Interviewer: The target is a bacterial cyclase, or possibly one domain of it: MPVMMVKHKVADFKQWKEVFDSMNETRRGYGWTAHEVYQDAGDPNTVTIVNHMKDIQRAKEYGTSDVLRSGMAKAGVVSAPEILFLNDAEFKEY

The starting antibody Fv is: VH: EVQLVESGGGLVQPGGSLRLSCAASGFKFGKYQMSWVRQAPGKGLEWVANIDLFGDKTYYLDSLKGRFTISRDNAKNSLYLQMNSLRAEDTAVYYCARDPIWSGGSLDPWGQGTLVTVSS VL: DIQMTQSPSSLSASVGDRVTITCRASQGDPYLLAWYQQKPGKAPKLLLYAADRLQSGVPSRFSGSGSGTDFTLTISSLQPEDFATYYCQQYLNGRLTFGQGTKVEIK

Predicted starting complex, target first:
């Protein structure tokens, strides 16, 4: 299943996270199924998001939408996102 | 240093054509949407056209659709505006401007502009 | 279709005055509204984005407010270098719309 990894800097993680969470229903509507949020160990305002989706076309529609553009501005994203499209190969617990 | 430099303006007769270029430097051009905005002498700003990151979607001021074509070449860090069937009312300074998508719908920076004069 | 209406179309004020410019957008998202300054013979300069966020390098005397359809740009203490024309701008579905501009003249 495709995964989209996004890395960018934010002005303030807490404010970013509040806006990010407020968009959960919007992301579900575009076919997103889950997310994982990580903070850089040395900089809590550098954020990596791993997004799980069923449909890459709908992910692209979200990526070009006004709702995402508005959400990024509202949340205080301050750098160009680094984006990777990945396939899962393995998840294993020990 | 982020820079945008327009070129290709000049004097052209009604019905003629011009191709404007915008050379980008100091940033990763392919990560940004781009716009053309024009300003007739003594008048306000008027948006002309917008193009997404890869040139897949383009948008135009309705009155210009069919006459103007926006395009980009990400390998050359360049934005273009092909203007056909030019009219006197197309006389303006033409600016290219960068759209850092994550800041909403704002444009930053702008180039210095290139003057297009349509006159017989 | 977005209609953008700025008010006033021009004003004169003295150095130190508080100046307020308003912009009404017929539709759109306040986080997709920007303000620009343009001095004669120069390209426009971004002042504010997302209605009230100050662009880097812009003096703190500039501020924005508003939501929905009504937005305000305020200059808290007008300086000689603030002589310029100001534009609001809305983004919607790949299209940009500018207000007609407000010319600020220093007395």
């Amino acid at each position: 299943m495709p995964v989209m990894m996004v890395k960018h800097k934010v002005a303030d993680f807490k404010q970013w996270k509040e806006v990010f969470d407020s968009m959960n229903e919007t992301r579900r509507g575009y076919g997103w199924t889950a997310h994982e949020v990580y903070q850089d160990a040395g900089d809590p305002n550098t954020v990596t998001i791993v997004n799980h989706m069923k449909d890459i076309q709908r992910a692209k529609e979200y990526g070009t939408s006004d709702v995402l553009r508005s959400g990024m501005a509202k949340a205080g994203v301050v750098s160009a996102p680094e984006i990777l499209f990945l396939n899962d190969a393995e998840f294993k617990e020990y | 240093e982020v820079q945008l430099v327009e070129s290709g303006g000049g004097l052209v007769q009604p019905g003629g054509s011009l191709r404007l270029s915008c050379a980008a430097s100091g940033f990763k051009f392919g990560k940004y949407q781009m716009s053309w905005v024009r300003q007739a002498p003594g008048k306000g700003l008027e948006w002309v056209a917008n193009i997404d990151l890869f040139g897949d979607k383009t948008y135009y001021l309705d009155s210009l659709k069919g006459r103007f074509t926006i395009s980009r070449d990400n390998a050359k860090n360049s934005l273009y505006l092909q203007m056909n069937s030019l009219r006197a009312e197309d006389t303006a300074v033409y600016y290219c401007a960068r759209d850092p998508i994550w800041s909403g719908g704002s444009l930053d920076p702008w180039g210095q502009g290139t003057l297009v004069t349509v006159s017989s | 279709d977005i209609q953008m209406t700025q008010s006033p179309s021009s004003l004169s004020a003295s150095v130190g005055d508080r100046v307020t410019i308003t912009c009404r957008a017929s539709q759109g998202d306040p986080y997709l509204l920007a303000w620009y300054q343009q001095k004669p013979g120069k390209a426009p300069k971004l002042l504010l984005y997302a209605a009230d966020r100050l662009q880097s390098g812009v003096p703190s005397r500039f501020s924005g407010s508003g939501s929905g359809t009504d937005f305000t740009l305020t200059i808290s203490s007008l300086q000689p270098e603030d002589f310029a024309t100001y534009y609001c701008q809305q983004y919607l579905n790949g299209r940009l719309t500018f207000g007609q501009g407000t010319k600020v003249e220093i007395k």

Where does it sit on the target?

Designer: Across a helical stretch that includes target D66, R69, S70 and M72, and along the loop and strand from V77 to F85. Every structure and binding effect here is computed, and none is measured. Numbering is sequential along each chain, without an antibody scheme. Binder residues carry VH or VL, and unprefixed ones are the target's.

At the start, R69 forms a salt bridge with VH D99 and hydrogen bonds with VH Q33 and VL Y91. VH W102 lies against M72 and the V77 to P81 loop, while VL covers D66, S70 and K74.

Interviewer: What does VH K31Y/I101F do?

Designer: Predicted affinity rises, so this mutant becomes the current lead. In CDR-H3, VH I101 rests only on R69, whereas phenylalanine also reaches T64, L68 and M72. A broad ring plausibly covers that partly nonpolar helical surface better. In CDR-H1, VH Y31 settles against A80 and E82, which the lysine only grazes, and VH F54 now meets F85. Either swap could be responsible.

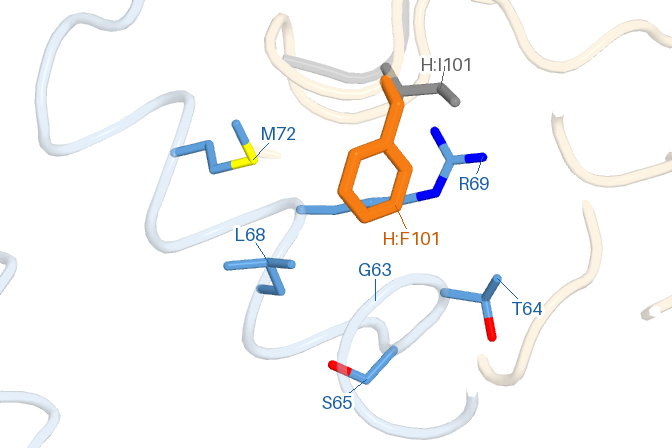
VH I101F beside target T64, L68, R69 and M72, with the old side chain gray, the new one orange and target residues blue. These views use one predicted model apiece and draw its polar contacts as dashes; only those that persist from model to model count as bonds in the text.

Interviewer: And VH Y31Q/F101I?

Designer: It is predicted to bind worse. Isoleucine retreats to R69 alone, glutamine only brushes A80 through E82, and the backbone hydrogen bond between VH W102 and A73 disappears. Both rings leave together, so their contributions remain entangled.

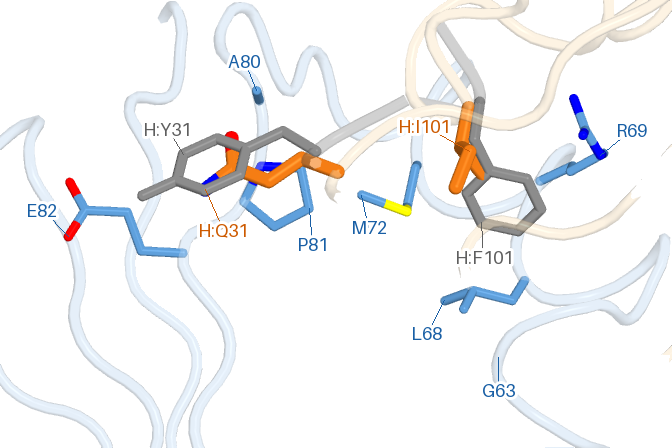
VH F101I and Y31Q near target L68, R69, M72, A80 and E82.

Interviewer: How about VH F101N with VL Y91D?

Designer: Predicted binding is greatly reduced. The current lead flanks R69 with these two rings, and VL Y91 in CDR-L3 also hydrogen bonds to it and contacts D66. The mutant has no reliable modelled position, so its contacts are unknown. Small polar side chains may cover too little, and the aspartate could be repelled by D66.

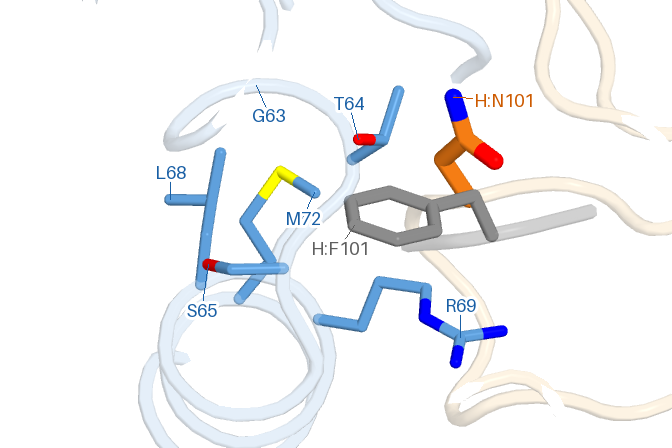
VH F101N with target T64, L68, R69 and M72.

Interviewer: What happens with VH F101L/S103D?

Designer: Predicted affinity falls sharply. Leucine only skims G63 and R69, giving up the ring's packing along the helix, which suggests that being hydrophobic is insufficient here. VH D103 stays as marginal to A73 as the serine is, though its charge could carry a separate cost.

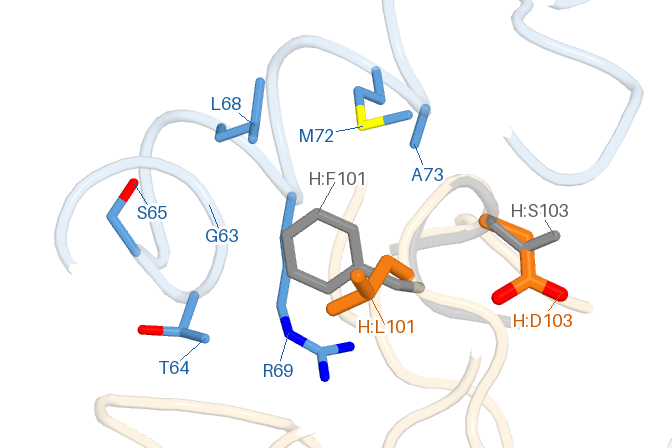
VH F101L and S103D near target G63, R69, M72 and A73.

Interviewer: And VH Y32F/D99N?

Designer: That pair is predicted to impair binding severely. Asparagine still hydrogen bonds to R69, but a neutral amide cannot reproduce the aspartate's salt bridge. VH F32 also slips away from A80, where the tyrosine packs, and VL Y31 loses its contact with A73. The missing charge is a likely cause, but it isn't tested alone.

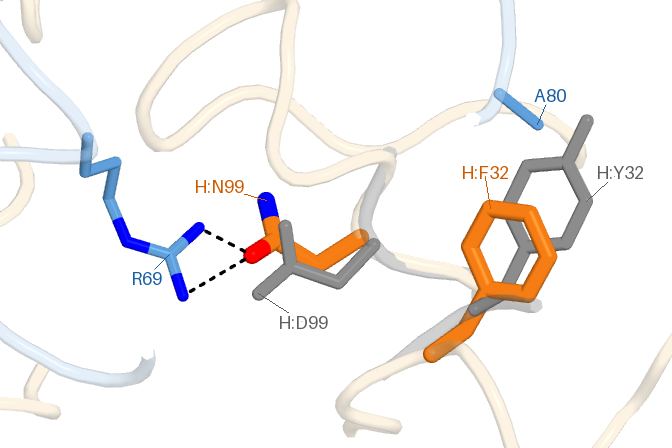
VH D99N and Y32F with target R69 and A80.

Interviewer: What about VH W102Y with VL L32Y?

Designer: The mutant is predicted to bind far worse. VH Y102 keeps the backbone bond to A73 and most of the tryptophan's contacts, missing only P81. In CDR-L1, VL Y32 stays on R69 and S70 and adds a hydrogen bond to the D66 backbone. However, the hydrogen bonds from VL D29 to S70 and from VL Y91 to R69 vanish. The larger VL side chain may be displacing its neighbors.

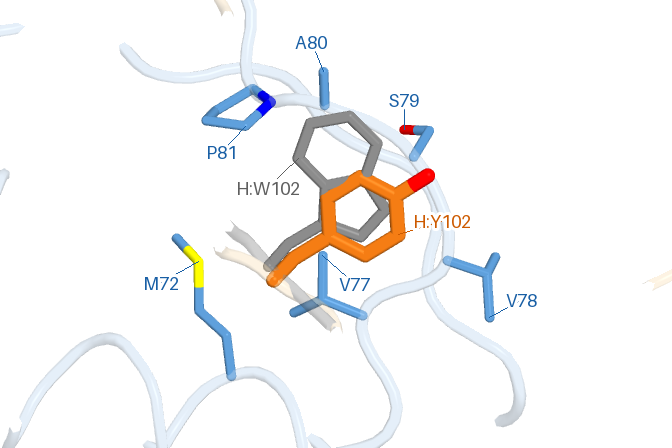
VH W102Y against target M72 and the V77 to P81 loop.

Interviewer: How does VH F101K/W102G fare?

Designer: Predicted binding drops steeply. These adjacent rings normally span the helix and the following loop, and without them the complex cannot be modelled with confidence. Glycine has no side chain to cover the loop, and lysine would probably bring a positive charge close to R69.

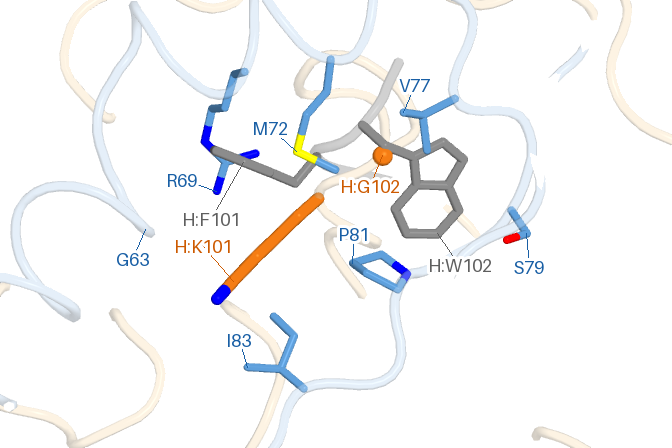
VH W102G and F101K near target R69, M72, V77 and P81.

Interviewer: And VH D99G with VL L92F?

Designer: Predicted affinity falls a long way. Glycine forfeits the salt bridge and makes no lasting contact, while VL F92, like the leucine, hardly reaches D66. CDR-H3 seems to rearrange: the backbones of VH P100 and F101 now hydrogen bond to R69, the VH F101 ring leaves R69 and M72 and picks up A80, and VH W102 loses its bond to A73. I infer that the aspartate helps position the loop as well as pairing the charge.

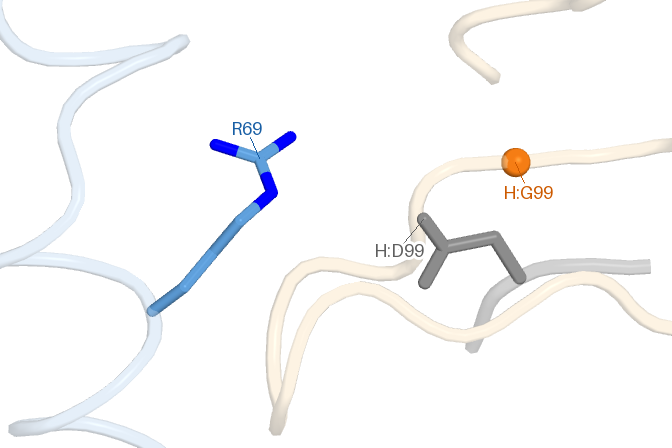
VH D99G beside target R69.

Interviewer: What comes of VH Q33D/W102P?

Designer: It is predicted to bind much worse. VH D33 turns a hydrogen bond with R69 into a salt bridge, and VH Y31 gains I83. But proline, although still on the target loop, loses M72 and V78, along with the backbone bond to A73. Proline has no amide hydrogen and restricts backbone shape, which may explain that. VL L32 also comes off S70. An extra salt bridge does not guarantee a better prediction.

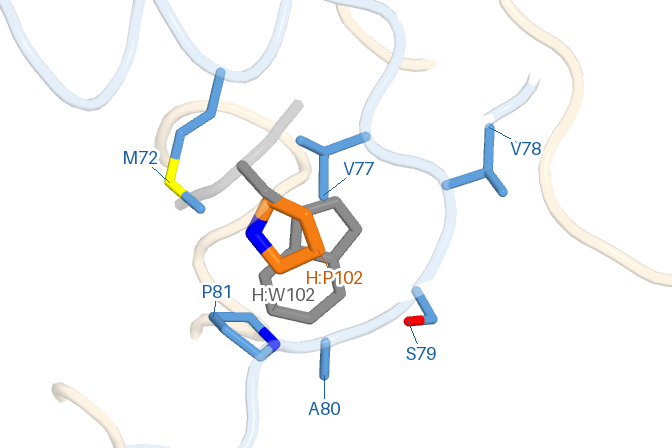
VH W102P with target M72 and residues V77 to P81.

Interviewer: And VH F54W/W102Y?

Designer: Predicted binding is improved, and both swaps enter the current lead. In CDR-H2, VH F54 packs only against F85, while the larger tryptophan extends to K60 and I83, probably suiting their hydrocarbon surfaces. VH Y102 again gives up P81 but retains the other contacts and the A73 bond. So tyrosine can be accommodated here, which casts more suspicion on VL L32Y in the earlier pairing. It doesn't show that the tyrosine itself helps.

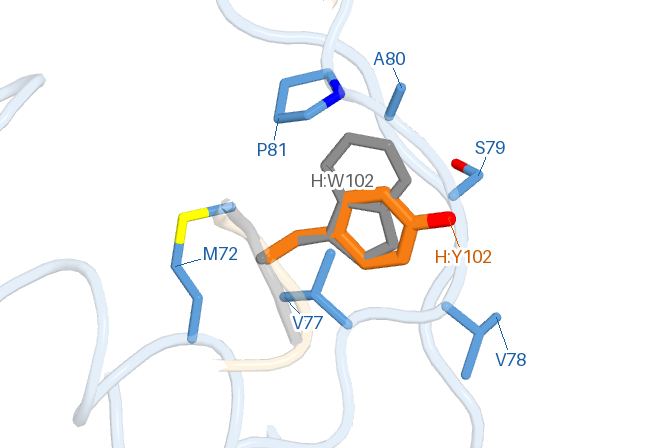
VH W102Y alongside target M72, V77, V78, S79 and A80.

Interviewer: What about VH Y31P with VL Y91F?

Designer: Predicted binding is essentially unchanged, so neither swap is kept. Proline holds A80 but lets go of E82. Phenylalanine stays against R69, without the tyrosine's hydrogen bond or its D66 contact. Those lost interactions appear dispensable in this setting.

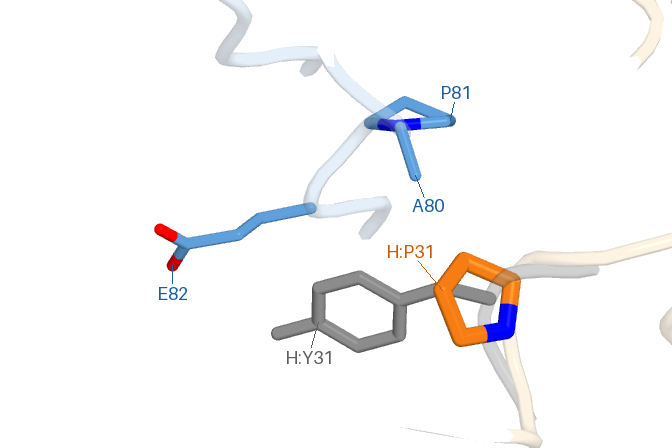
VH Y31P near target A80, P81 and E82.

Interviewer: And VH Q33H with VL Y91H?

Designer: This mutant is predicted to bind better and takes over as the current lead. By now VH Q33 only grazes T64 and R69, and histidine packs against T64. VL H91 preserves the packing and hydrogen bond with R69 and also hydrogen bonds to D66. An imidazole can both donate and accept, which may suit a spot between an acid and a base.

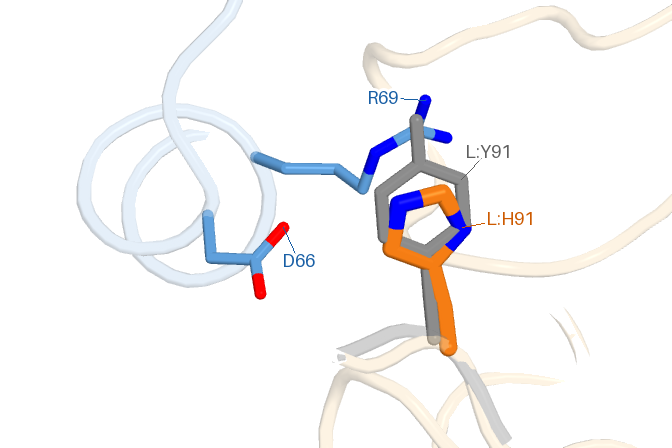
VL Y91H with target D66 and R69.

Interviewer: How about VH Y31F with VL H91Y?

Designer: Predicted affinity stays about level, and the current lead stands. VH F31 covers A80 and E82 just as tyrosine does, so the hydroxyl looks unnecessary. VL Y91 keeps the R69 interactions but lacks the hydrogen bond to D66. That hints that VH H33 matters more to the preceding gain, though neither histidine is isolated.

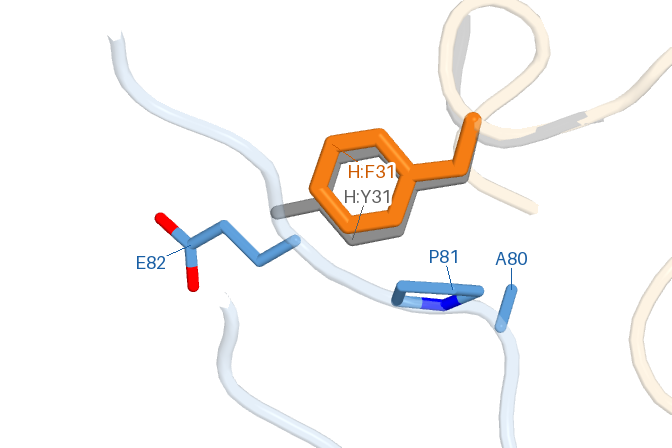
VH Y31F beside target A80, P81 and E82.

Interviewer: What does VL L92Y/G94D do?

Designer: It leaves predicted binding much the same and isn't carried forward. Both original residues scarcely contact D66, and the tyrosine gets no further. VL D94 gains a backbone hydrogen bond to D66 but puts two negative charges close together, so the effects may cancel.

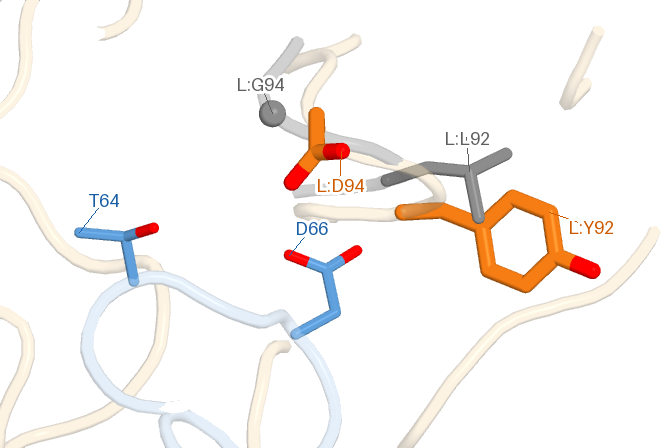
VL G94D and L92Y near target T64 and D66.

Interviewer: And VH L53E/G104Q?

Designer: Predicted binding is drastically reduced. In the current lead, VH L53 lies at the edge of I83, and the VH G104 backbone hydrogen bonds to R69. The mutant gives no trustworthy arrangement to inspect. Glutamine might crowd a turn that needs glycine, or glutamate might sit poorly beside a nonpolar residue.

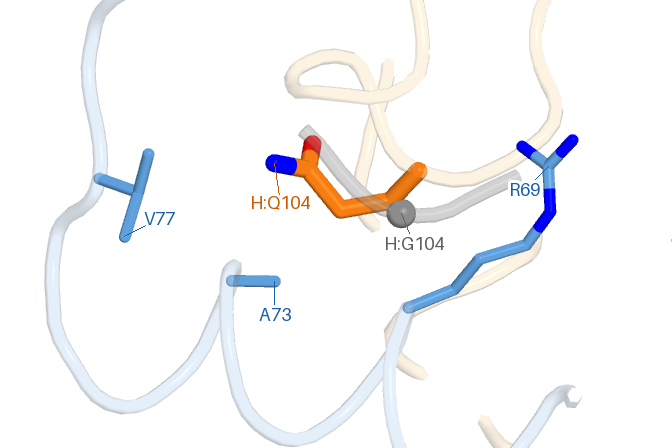
VH G104Q with target R69, A73 and V77.

Interviewer: What happens with VL L32V/L96F?

Designer: Predicted affinity rises, and this becomes the current lead. Valine keeps S70 but no longer packs on R69. VL F96 just reaches R69, where the leucine has no persistent target contact. These contacts don't really explain the gain. A smaller VL residue 32 may ease crowding, consistent with the tyrosine result, or the new ring may support the neighboring loops.

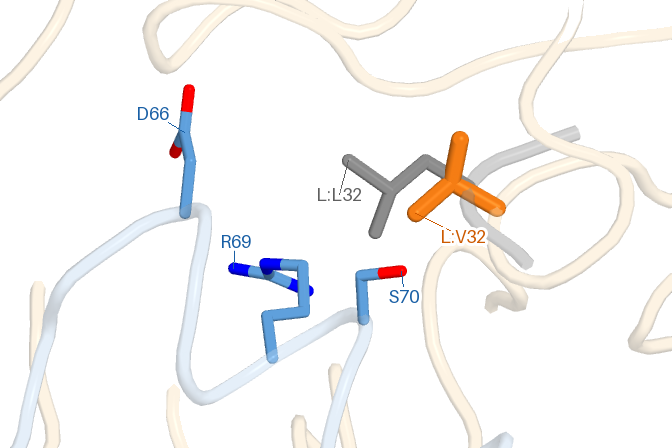
VL L32V near target D66, R69 and S70.

Interviewer: And VH F101T/S103N?

Designer: It is predicted to impair binding. The phenylalanine here covers G63, T64, L68, R69 and M72, and threonine retains only R69, much as isoleucine does. VH N103 remains peripheral to A73, like the serine, so the lost ring is the likelier cause.

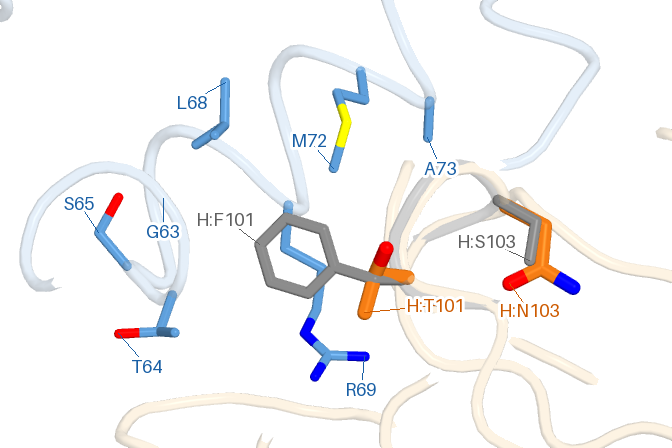
VH F101T and S103N with target T64, L68, R69, M72 and A73.

Interviewer: What about VH Y32F/L53A?

Designer: Predicted affinity falls. This time VH F32 stays packed on A80, while alanine loses the leucine's faint contacts with T64 and I83. Such small differences explain little. Both mutants containing VH Y32F are predicted to bind worse, so the hydroxyl may matter, but each has a second swap.

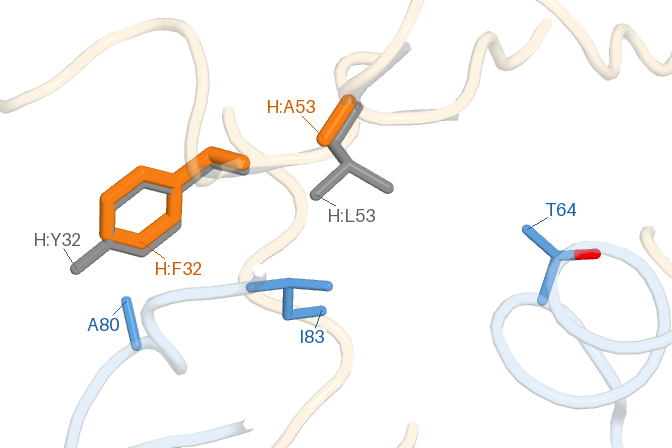
VH Y32F and L53A near target T64, A80 and I83.

Interviewer: Which design comes out best overall?

Designer: The one carrying VH K31Y/Q33H/F54W/I101F/W102Y and VL L32V/Y91H/L96F. It is predicted to bind far better than the start, with a confidently modelled interface.

Its sequence is: VH: EVQLVESGGGLVQPGGSLRLSCAASGFKFGYYHMSWVRQAPGKGLEWVANIDLWGDKTYYLDSLKGRFTISRDNAKNSLYLQMNSLRAEDTAVYYCARDPFYSGGSLDPWGQGTLVTVSS VL: DIQMTQSPSSLSASVGDRVTITCRASQGDPYVLAWYQQKPGKAPKLLLYAADRLQSGVPSRFSGSGSGTDFTLTISSLQPEDFATYYCQQHLNGRFTFGQGTKVEIK

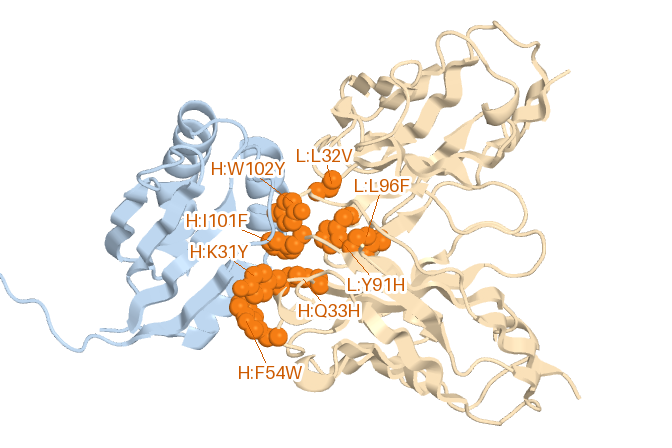
The whole final complex, with the target pale blue, the binder pale orange and side chains that differ from the start as orange spheres.

Interviewer: So what does this target want from a binder?

Designer: The predictions favor an interface built around R69, with an acid at VH 99, glycine at VH 104 offering its backbone, and a ring at VL 91, where histidine, tyrosine and phenylalanine all appear acceptable. They favor phenylalanine at VH 101 across the helix, and tyrosine or tryptophan at VH 102 over M72 and the loop, keeping the backbone bond to A73.

Further out, the favored design has VH W54 on K60, I83 and F85, VH D56 in a salt bridge with K60, VH H33 on T64 and a compact VL V32 on S70. VH 31 and VL 92 look more forgiving.

The predictions argue against removing the VH 99 charge, replacing either CDR-H3 ring with a nonaromatic residue, or adding bulk at VL 32, and for leaving VH Y32 and L53 alone. Since the swaps all come in pairs, these preferences are inferences, firmest where different pairings agree.